User: What surface does this nanobody cover on its target, holo-[acyl-carrier-protein] synthase from Alphaproteobacteria?

Target: MIIGIGHDICDQRRISRLFDRFGQRFVGRVYTADEQAELASRSNKAAYLAGRFAVKEAVYKALASADQTGMQWQHAQTLSTASGAPALTLSGACLAGLKNVCPTGFSPHLHLSISDEPPYSSAFVVFSALASEQVRQLPPT

Starting binder: DVQLVESGGGLVQPGGSLRLSCAASESFVGKYEMAWYRQGPGEQRELVAVILSRNLALYADSVKGRFTISRDNAKNMVYLLMSNLRPEDTAVYYCNRDYEDPWGQGTQVTVSS

A model of the two together, with the target as the first chain:
């Protein structure tokens, strides 16, 4: 069952202005150390930063039914897998919020899609819950 | 259309303080990131402070420790508390969502002995 949905559209030009003006003060407060390390190898820094910013905002929106006290930007981390697909990981108050909205006896699952169409990046986040005690018989797709 | 009205500027001596206010015509201050820009004579507008969602504030190095950005979402207001003002802070100050039209007229801050 779906337990949260969030989306966000981020203007890459806005992110570029923040990065150009504030540099490490911006990046160090919003992005995790691992995201910052990944940024260092990217040629299109604005698209990278805007995409991950949109994910962080989409996660916050997807957890609107939780107690959002203490949820911070760095609690939603997105890194590239070996295939290049983005993988979302939650920590801190965001992870606690996701667990709180997930029904007892269920495990939360995170789904993420990022699109870049300059000058915009968008992120779509879905949180689902599956029964944690069983290998459920899912319909064939 | 959004209308932005800056106020609270004036003439002040070095070391003085001012509180700038920005009123928005639409209820969006709490929904979006808000910023203060300033423009000196013959210069481009420069970003001096921003307040992100969840009230994360960022400051230009030239104003850090002296300026404080804040907002009141219920009143749809953004503020800039400026302290220990210096002559180089002389500029027209503007608030804006993210460097997008429309701009207000701004409010003049003049720091002079």
């Amino acid at each position: 069952m779906i337990i949260g949905i969030g989306h966000d559209i981020c203007d890459q030009r806005r992110i570029s202005r923040l990065f150009d003006r504030f540099g490490q003060r911006f990046v160090g407060r919003v992005y995790t150390a691992d995201e910052q390390a990944e940024l260092a190898s990217r040629s299109n820094k604005a698209a990278y930063l805007a995409g991950r910013f949109a994910v962080k905002e989409a996660v916050y929106k997807a957890l609107a039914s939780a107690d959002q006290t203490g949820m911070q930007w760095q609690h939603a981390q997105t890194l590239s897998t070996a295939s290049g697909a983005p993988a979302l990981t939650l920590s801190g108050a965001c992870l606690a919020g996701l667990k709180n909205v997930c029904p007892t006896g269920f495990s939360p699952h995170l789904h993420l899609s990022i699109s870049d169409e300059p000058p915009y990046s968008s992120a779509f986040v879905v949180f689902s819950a599956l029964a944690s005690e069983q290998v459920r018989q899912l319909p064939p797709t | 259309d959004v209308q932005l009205v800056e106020s609270g500027g004036g003439l002040v001596q070095p070391g003085g303080s001012l509180r700038l206010s920005c009123a928005a015509s639409e209820s969006f201050v709490g929904k979006y990131e808000m910023a203060w820009y300033r423009q000196g004579p013959g210069e481009q507008r420069e970003l001096v402070a921003v307040i992100l969602s969840r009230n994360l504030a960022l400051y230009a190095d030239s104003v850090k420790g002296r300026f404080t950005i804040s907002r009141d979402n219920a009143k749809n207001m953004v503020y800039l508390l400026m302290s220990n003002l210096r002559p180089e802070d002389t500029a027209v100050y503007y608030c804006n969502r993210d460097y997008e039209d429309p701009w207000g007229q701004g409010t003049q801050v003049t720091v002079s002995s």

Model: It covers a mostly helical patch where aromatic side chains lie among several arginines and a glutamate. All structures and outcomes here are computed rather than measured, with each effect judged by comparing predicted interfaces. Numbering runs sequentially along each chain, without an antibody scheme.

User: In the binder's CDR2, S53 hydrogen-bonds to target E57 and touches W73, while L58 rests on target F22 and F26. What do S53→R and L58→F do together?

Model: This variant ranks higher and becomes the best design so far. R53 forms salt bridges with target D8 and E57, though it nears the positive K61. F58 keeps the aromatic contacts and adds target R25 and R29. Charge pairing and broader packing may both help, but their shares cannot be separated here.

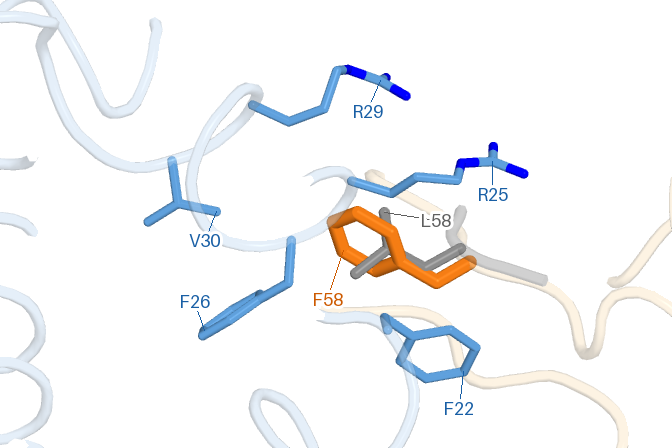
L58→F, with the old side chain gray, the new one orange, and target F22, R25, F26, R29 and V30 blue. Dashes in these pictures mark polar contacts in a single prediction; a bond that most other predictions lack is treated as absent in the text.

User: Binder Y59 grazes target F22 and R25, and D98 in CDR3 touches target R14 and pairs with R17. What about adding Y59→T and D98→Y?

Model: Predicted binding is about the same, so neither is kept. T59 makes a backbone hydrogen bond with target R25. Y98 lies against target R14, R17 and L18 and bonds to the R17 backbone, perhaps offsetting the lost salt bridge.

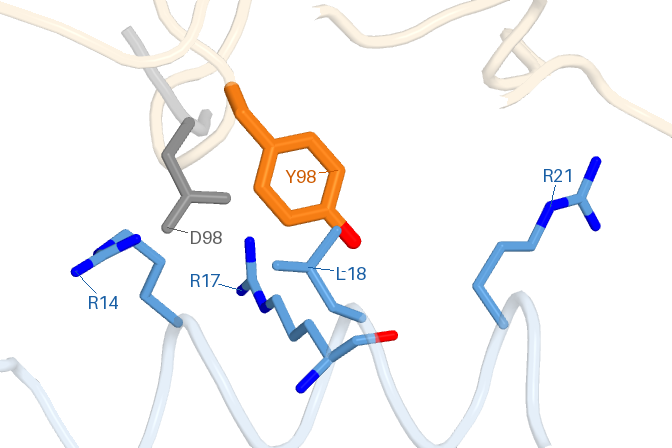
D98→Y beside target R14, R17, L18 and R21.

User: L52 in CDR2 sits against target F53 and W73. How does L52→F fare?

Model: It is expected to reduce affinity, and leucine stays. The ring keeps both partners and also reaches target L18 and F26. Those extra contacts do not explain the drop, although crowding is possible.

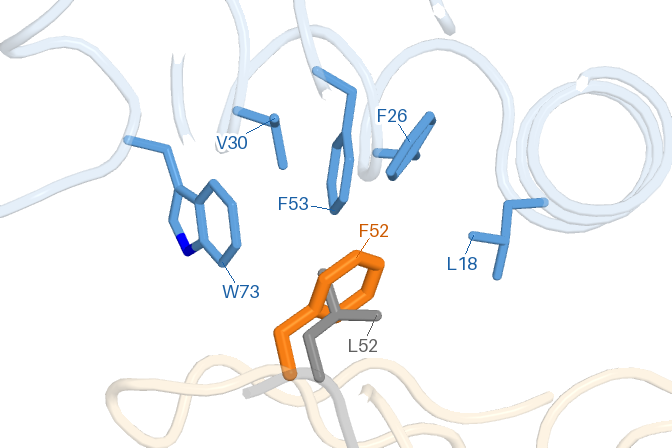
L52→F among target L18, F26, V30, F53 and W73.

User: And R53→Y, replacing the binder arginine that pairs with target D8 and E57?

Model: The variant ranks lower and is set aside. Tyrosine still touches E57 but forms neither salt bridge, suggesting that positive charge matters here.

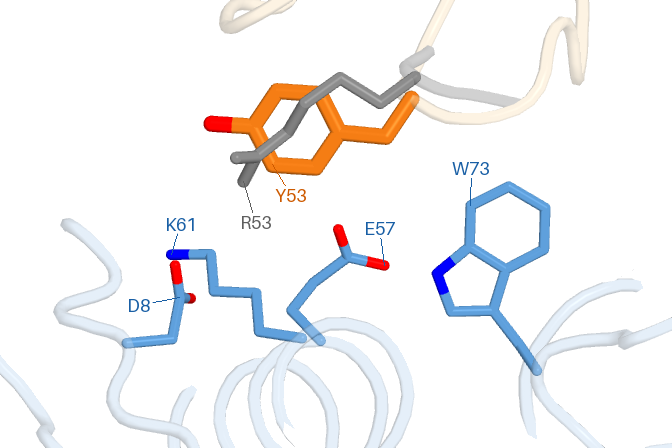
R53→Y with target D8, E57, K61 and W73.

User: Suppose L52→K and D98→A come together, changing the leucine on target F53 and W73 and the aspartate by target R14 and R17.

Model: By the model, that variant is far less likely to bind, and it is dropped. It has no reliable placement on the target, so its contacts cannot be read. Burying a charge among aromatics or losing the salt bridge to R17 could each contribute.

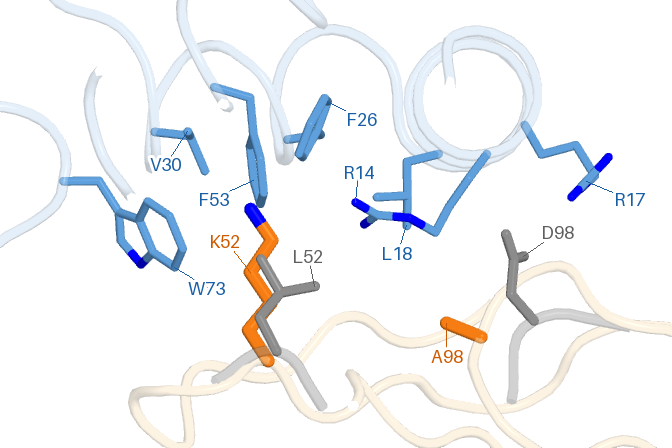
L52→K and D98→A laid onto the earlier design's pose, near target R14, R17, F53 and W73.

User: What if only that leucine on target F53 and W73 changes, as L52→N?

Model: The mutation is predicted to be severely damaging, so L52 remains. Again the binding pose is uncertain. A polar amide probably suits this greasy spot poorly.

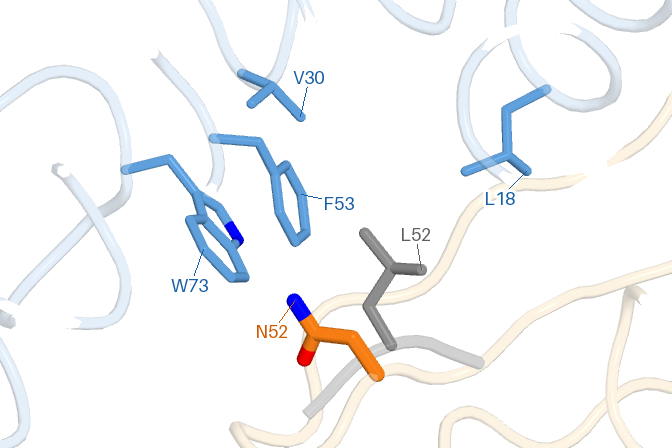
L52→N with target L18, V30, F53 and W73.

User: Binder F58 spans target F22, R25, F26 and R29. What happens with F58→T?

Model: Predicted binding is much weaker, and phenylalanine is retained. Threonine reaches only F22 and R25. New contacts elsewhere, including a salt bridge from binder E46 to target R21, apparently cannot replace the ring's packing.

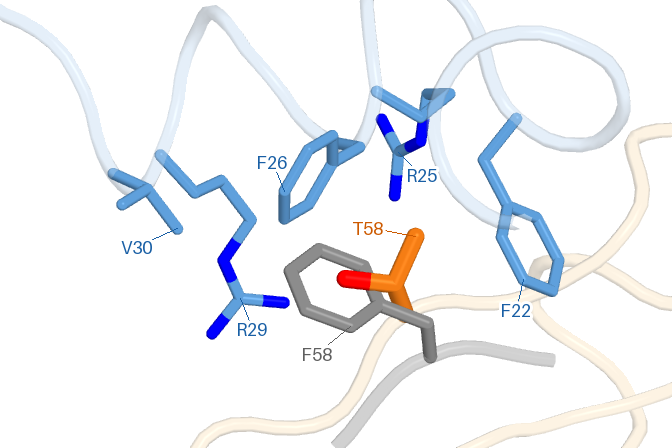
F58→T facing target F22, R25, F26, R29 and V30.

User: How about Y59→F, at the CDR2 tyrosine that brushes target F22 and R25?

Model: It is predicted to be tolerated, with no real gain, and is not adopted. F59 makes a backbone hydrogen bond with R25, and the hydroxyl seems dispensable.

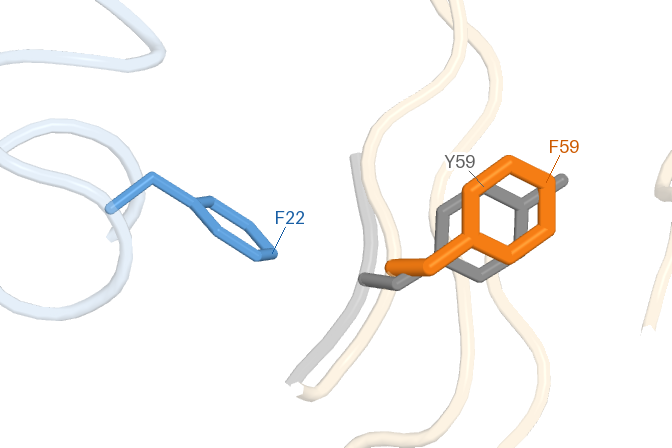
Y59→F near target F22.

User: A57 in CDR2 has no consistent contact with the target. What does A57→I do?

Model: The ranking hardly moves, so alanine stays. Isoleucine only skims target R29, while neighboring binder residues trade some contacts. The side chain probably lies too far out to add much.

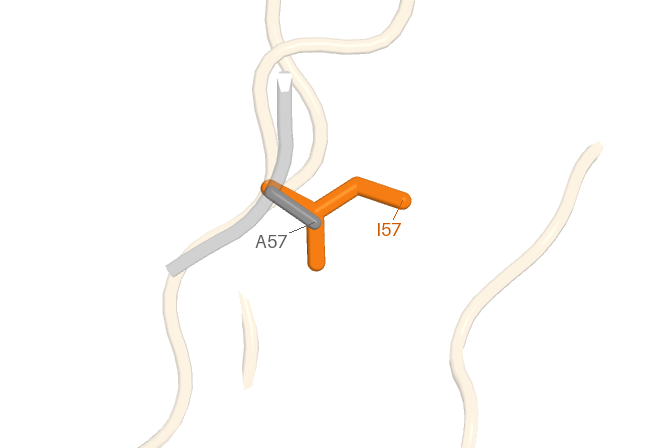
A57→I, with no target residue close enough to draw.

User: Binder R53 pairs with target D8 and E57, and L56 in CDR2 leans on target R29. What about R53→Y with L56→V?

Model: The pair ranks far lower and is discarded. Y53 touches E57 without the salt bridges, while V56 contacts target R29 and W73. The drop exceeds that for R53→Y alone, so valine may add a cost, though the contacts do not show why.

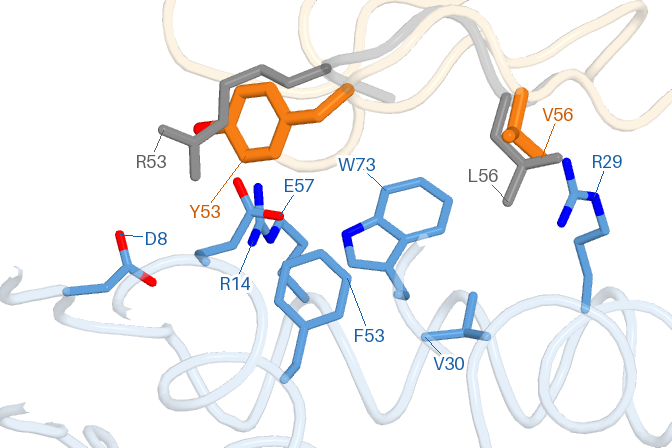
R53→Y and L56→V with target D8, R29, E57 and W73.

User: Take R53→F with Y59→R, changing the same partner of target D8 and E57 and the tyrosine at the edge of target F22 and R25.

Model: Together they are expected to reduce affinity, and neither is carried forward. The new phenylalanine meets target E57 and Y60, and R59 makes a backbone hydrogen bond with R25. The lost salt bridges are the likelier cause, since position 59 accepts other changes.

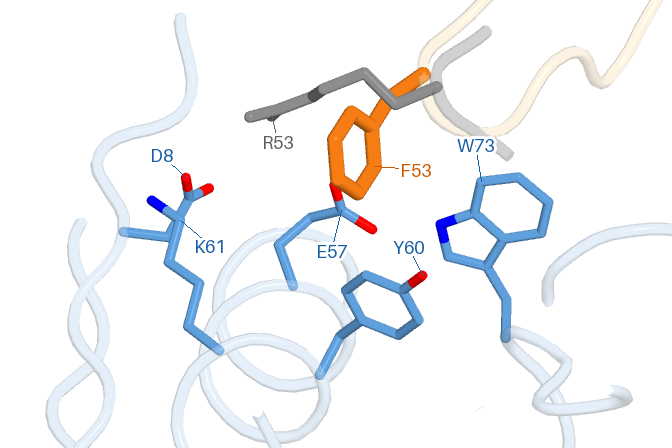
R53→F beside target D8, E57, Y60, K61 and W73.

User: E33 in CDR1 forms a salt bridge with target R14, and binder F58 covers target F22, R25, F26 and R29. How do E33→F and F58→K fare?

Model: The model makes binding far less likely, and both are rejected. No dependable pose emerges. Lysine may be repelled by R25 and R29 while giving up the ring's packing, but the mutation at 33 could also be responsible.

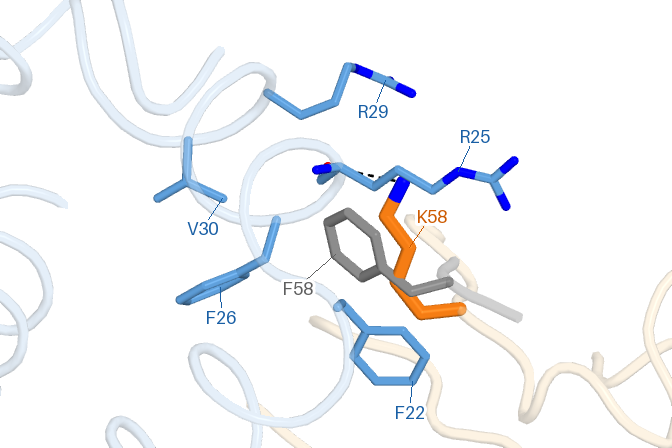
F58→K with target F22, R25, F26, R29 and V30.

User: R54 in CDR2 pairs with target E57 and rests on Y60 and W73. What about R54→Y?

Model: Predicted binding is stronger, making this the best design so far. Y54 gives up the salt bridge but keeps Y60 and W73 and extends to target loop residues M71 and Q72. Binder R53 gains a backbone hydrogen bond with target W73, which binder L56 now touches too. The ring probably fits this aromatic patch and its adjoining loop better.

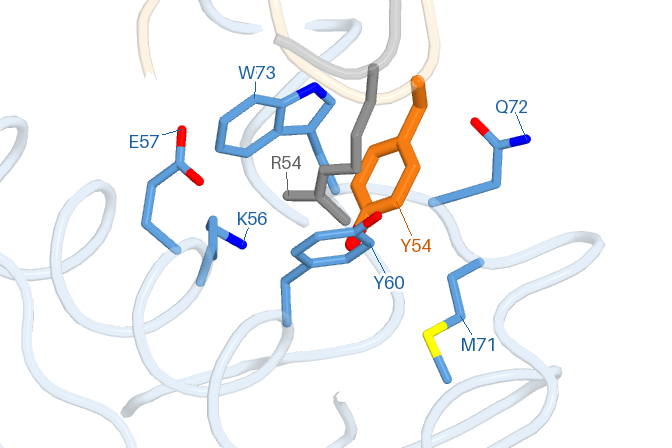
R54→Y among target E57, Y60, M71, Q72 and W73.

User: Binder E33 now pairs with target R14, touches target F53 and lies near target E57. What does E33→Q do?

Model: It is predicted to be advantageous and joins the best design so far. Q33 lies against R14 and hydrogen-bonds to it. The neutral amide likely preserves a polar link while relieving repulsion from E57.

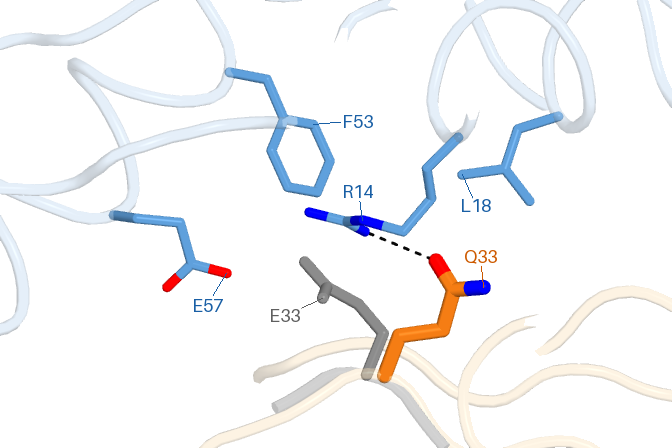
E33→Q with target R14, L18, F53 and E57.

User: In that design, binder R53 pairs with target E57, contacts Y60 and W73, and has its backbone bond with W73. And R53→E?

Model: That variant ranks lower, so arginine stays. E53 finds a salt bridge with target R14 but puts negative charge beside E57, and binder Y54 loses target M71 and Q72. Repulsion and the lost loop contacts plausibly outweigh the new pairing.

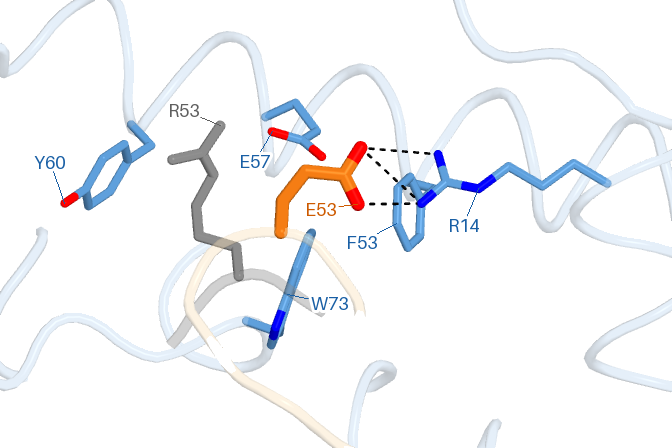
R53→E beside target R14, F53, E57, Y60 and W73.

User: Binder Y54 contacts target Y60, M71, Q72 and W73, and binder L56 touches target R29 and W73. What follows from Y54→L with L56→K?

Model: They are expected to reduce affinity sharply and are not kept. L54 holds only Y60 and W73. K56 still touches W73 but brings positive charge near R29, and binder R53 loses its backbone bond. Both thinner packing and repulsion may count.

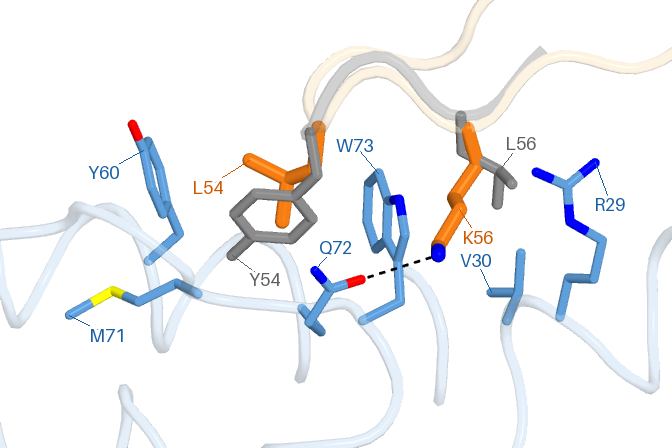
Y54→L and L56→K with target R29, Y60, M71, Q72 and W73.

User: What about Y59→I, given that tyrosine's faint contact with target F22 and R25?

Model: Predicted binding is essentially unchanged, and Y59 remains. I59 makes the same backbone hydrogen bond with R25 as the other replacements, which suggests the side chain matters little.

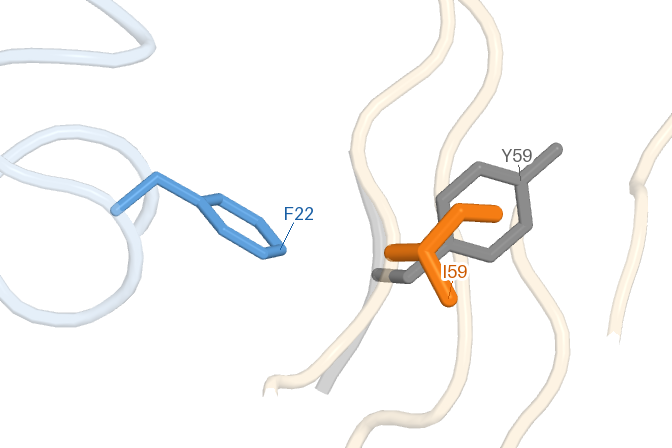
Y59→I near target F22.

User: And Y54→L alone, replacing the ring against target Y60, M71, Q72 and W73?

Model: It is less likely to bind, by the model, so tyrosine stays. Leucine loses M71 while keeping the others, and probably covers the patch less fully. The drop is smaller than with L56→K included, implying that lysine adds its own penalty.

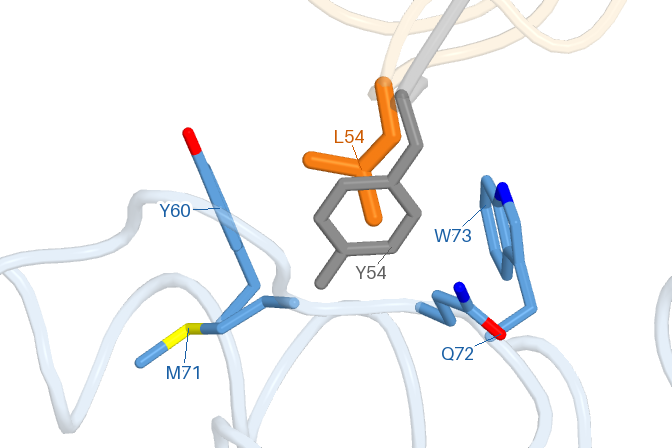
Y54→L facing target Y60, M71, Q72 and W73.

User: Which design ranks highest overall?

Model: The one carrying E33→Q, S53→R, R54→Y and L58→F. It ranks far above the start, and its interface is predicted with confidence.

Final binder: DVQLVESGGGLVQPGGSLRLSCAASESFVGKYQMAWYRQGPGEQRELVAVILRYNLAFYADSVKGRFTISRDNAKNMVYLLMSNLRPEDTAVYYCNRDYEDPWGQGTQVTVSS

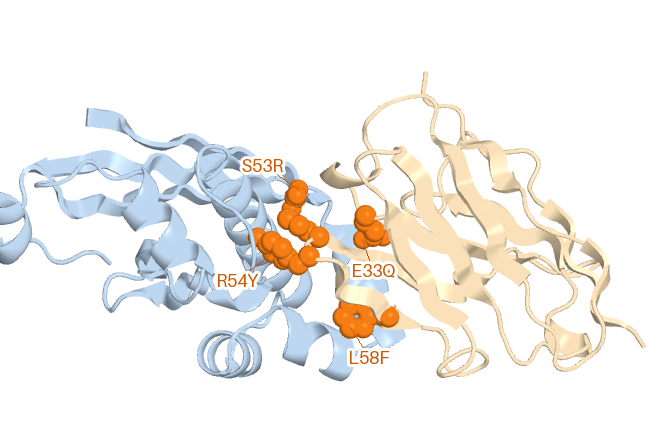
The whole final complex, with the target pale blue, the binder pale orange and the side chains that differ from the start as orange spheres.

User: So what does this target want from a binder?

Model: The predictions favor an interface carried by CDR2. They prefer phenylalanine at 58 across target F22, R25, F26 and R29, tyrosine at 54 against target Y60 and M71 through W73, and arginine at 53 paired with target E57. At 52 they favor leucine, a medium-sized hydrophobic side chain, and at 33 in CDR1 a neutral amide bonded to target R14.

Around that core, binder L47, V50 and L56 supply packing, while binder D61 and D98 pair with target R25 and R17, respectively. Binder positions 57 and 59 appear permissive.

The predictions disfavor polar or bulkier residues at 52, aromatic or acidic ones at 53, loss of the ring at 54 or 58, and probably positive charge at 56, beside target R29.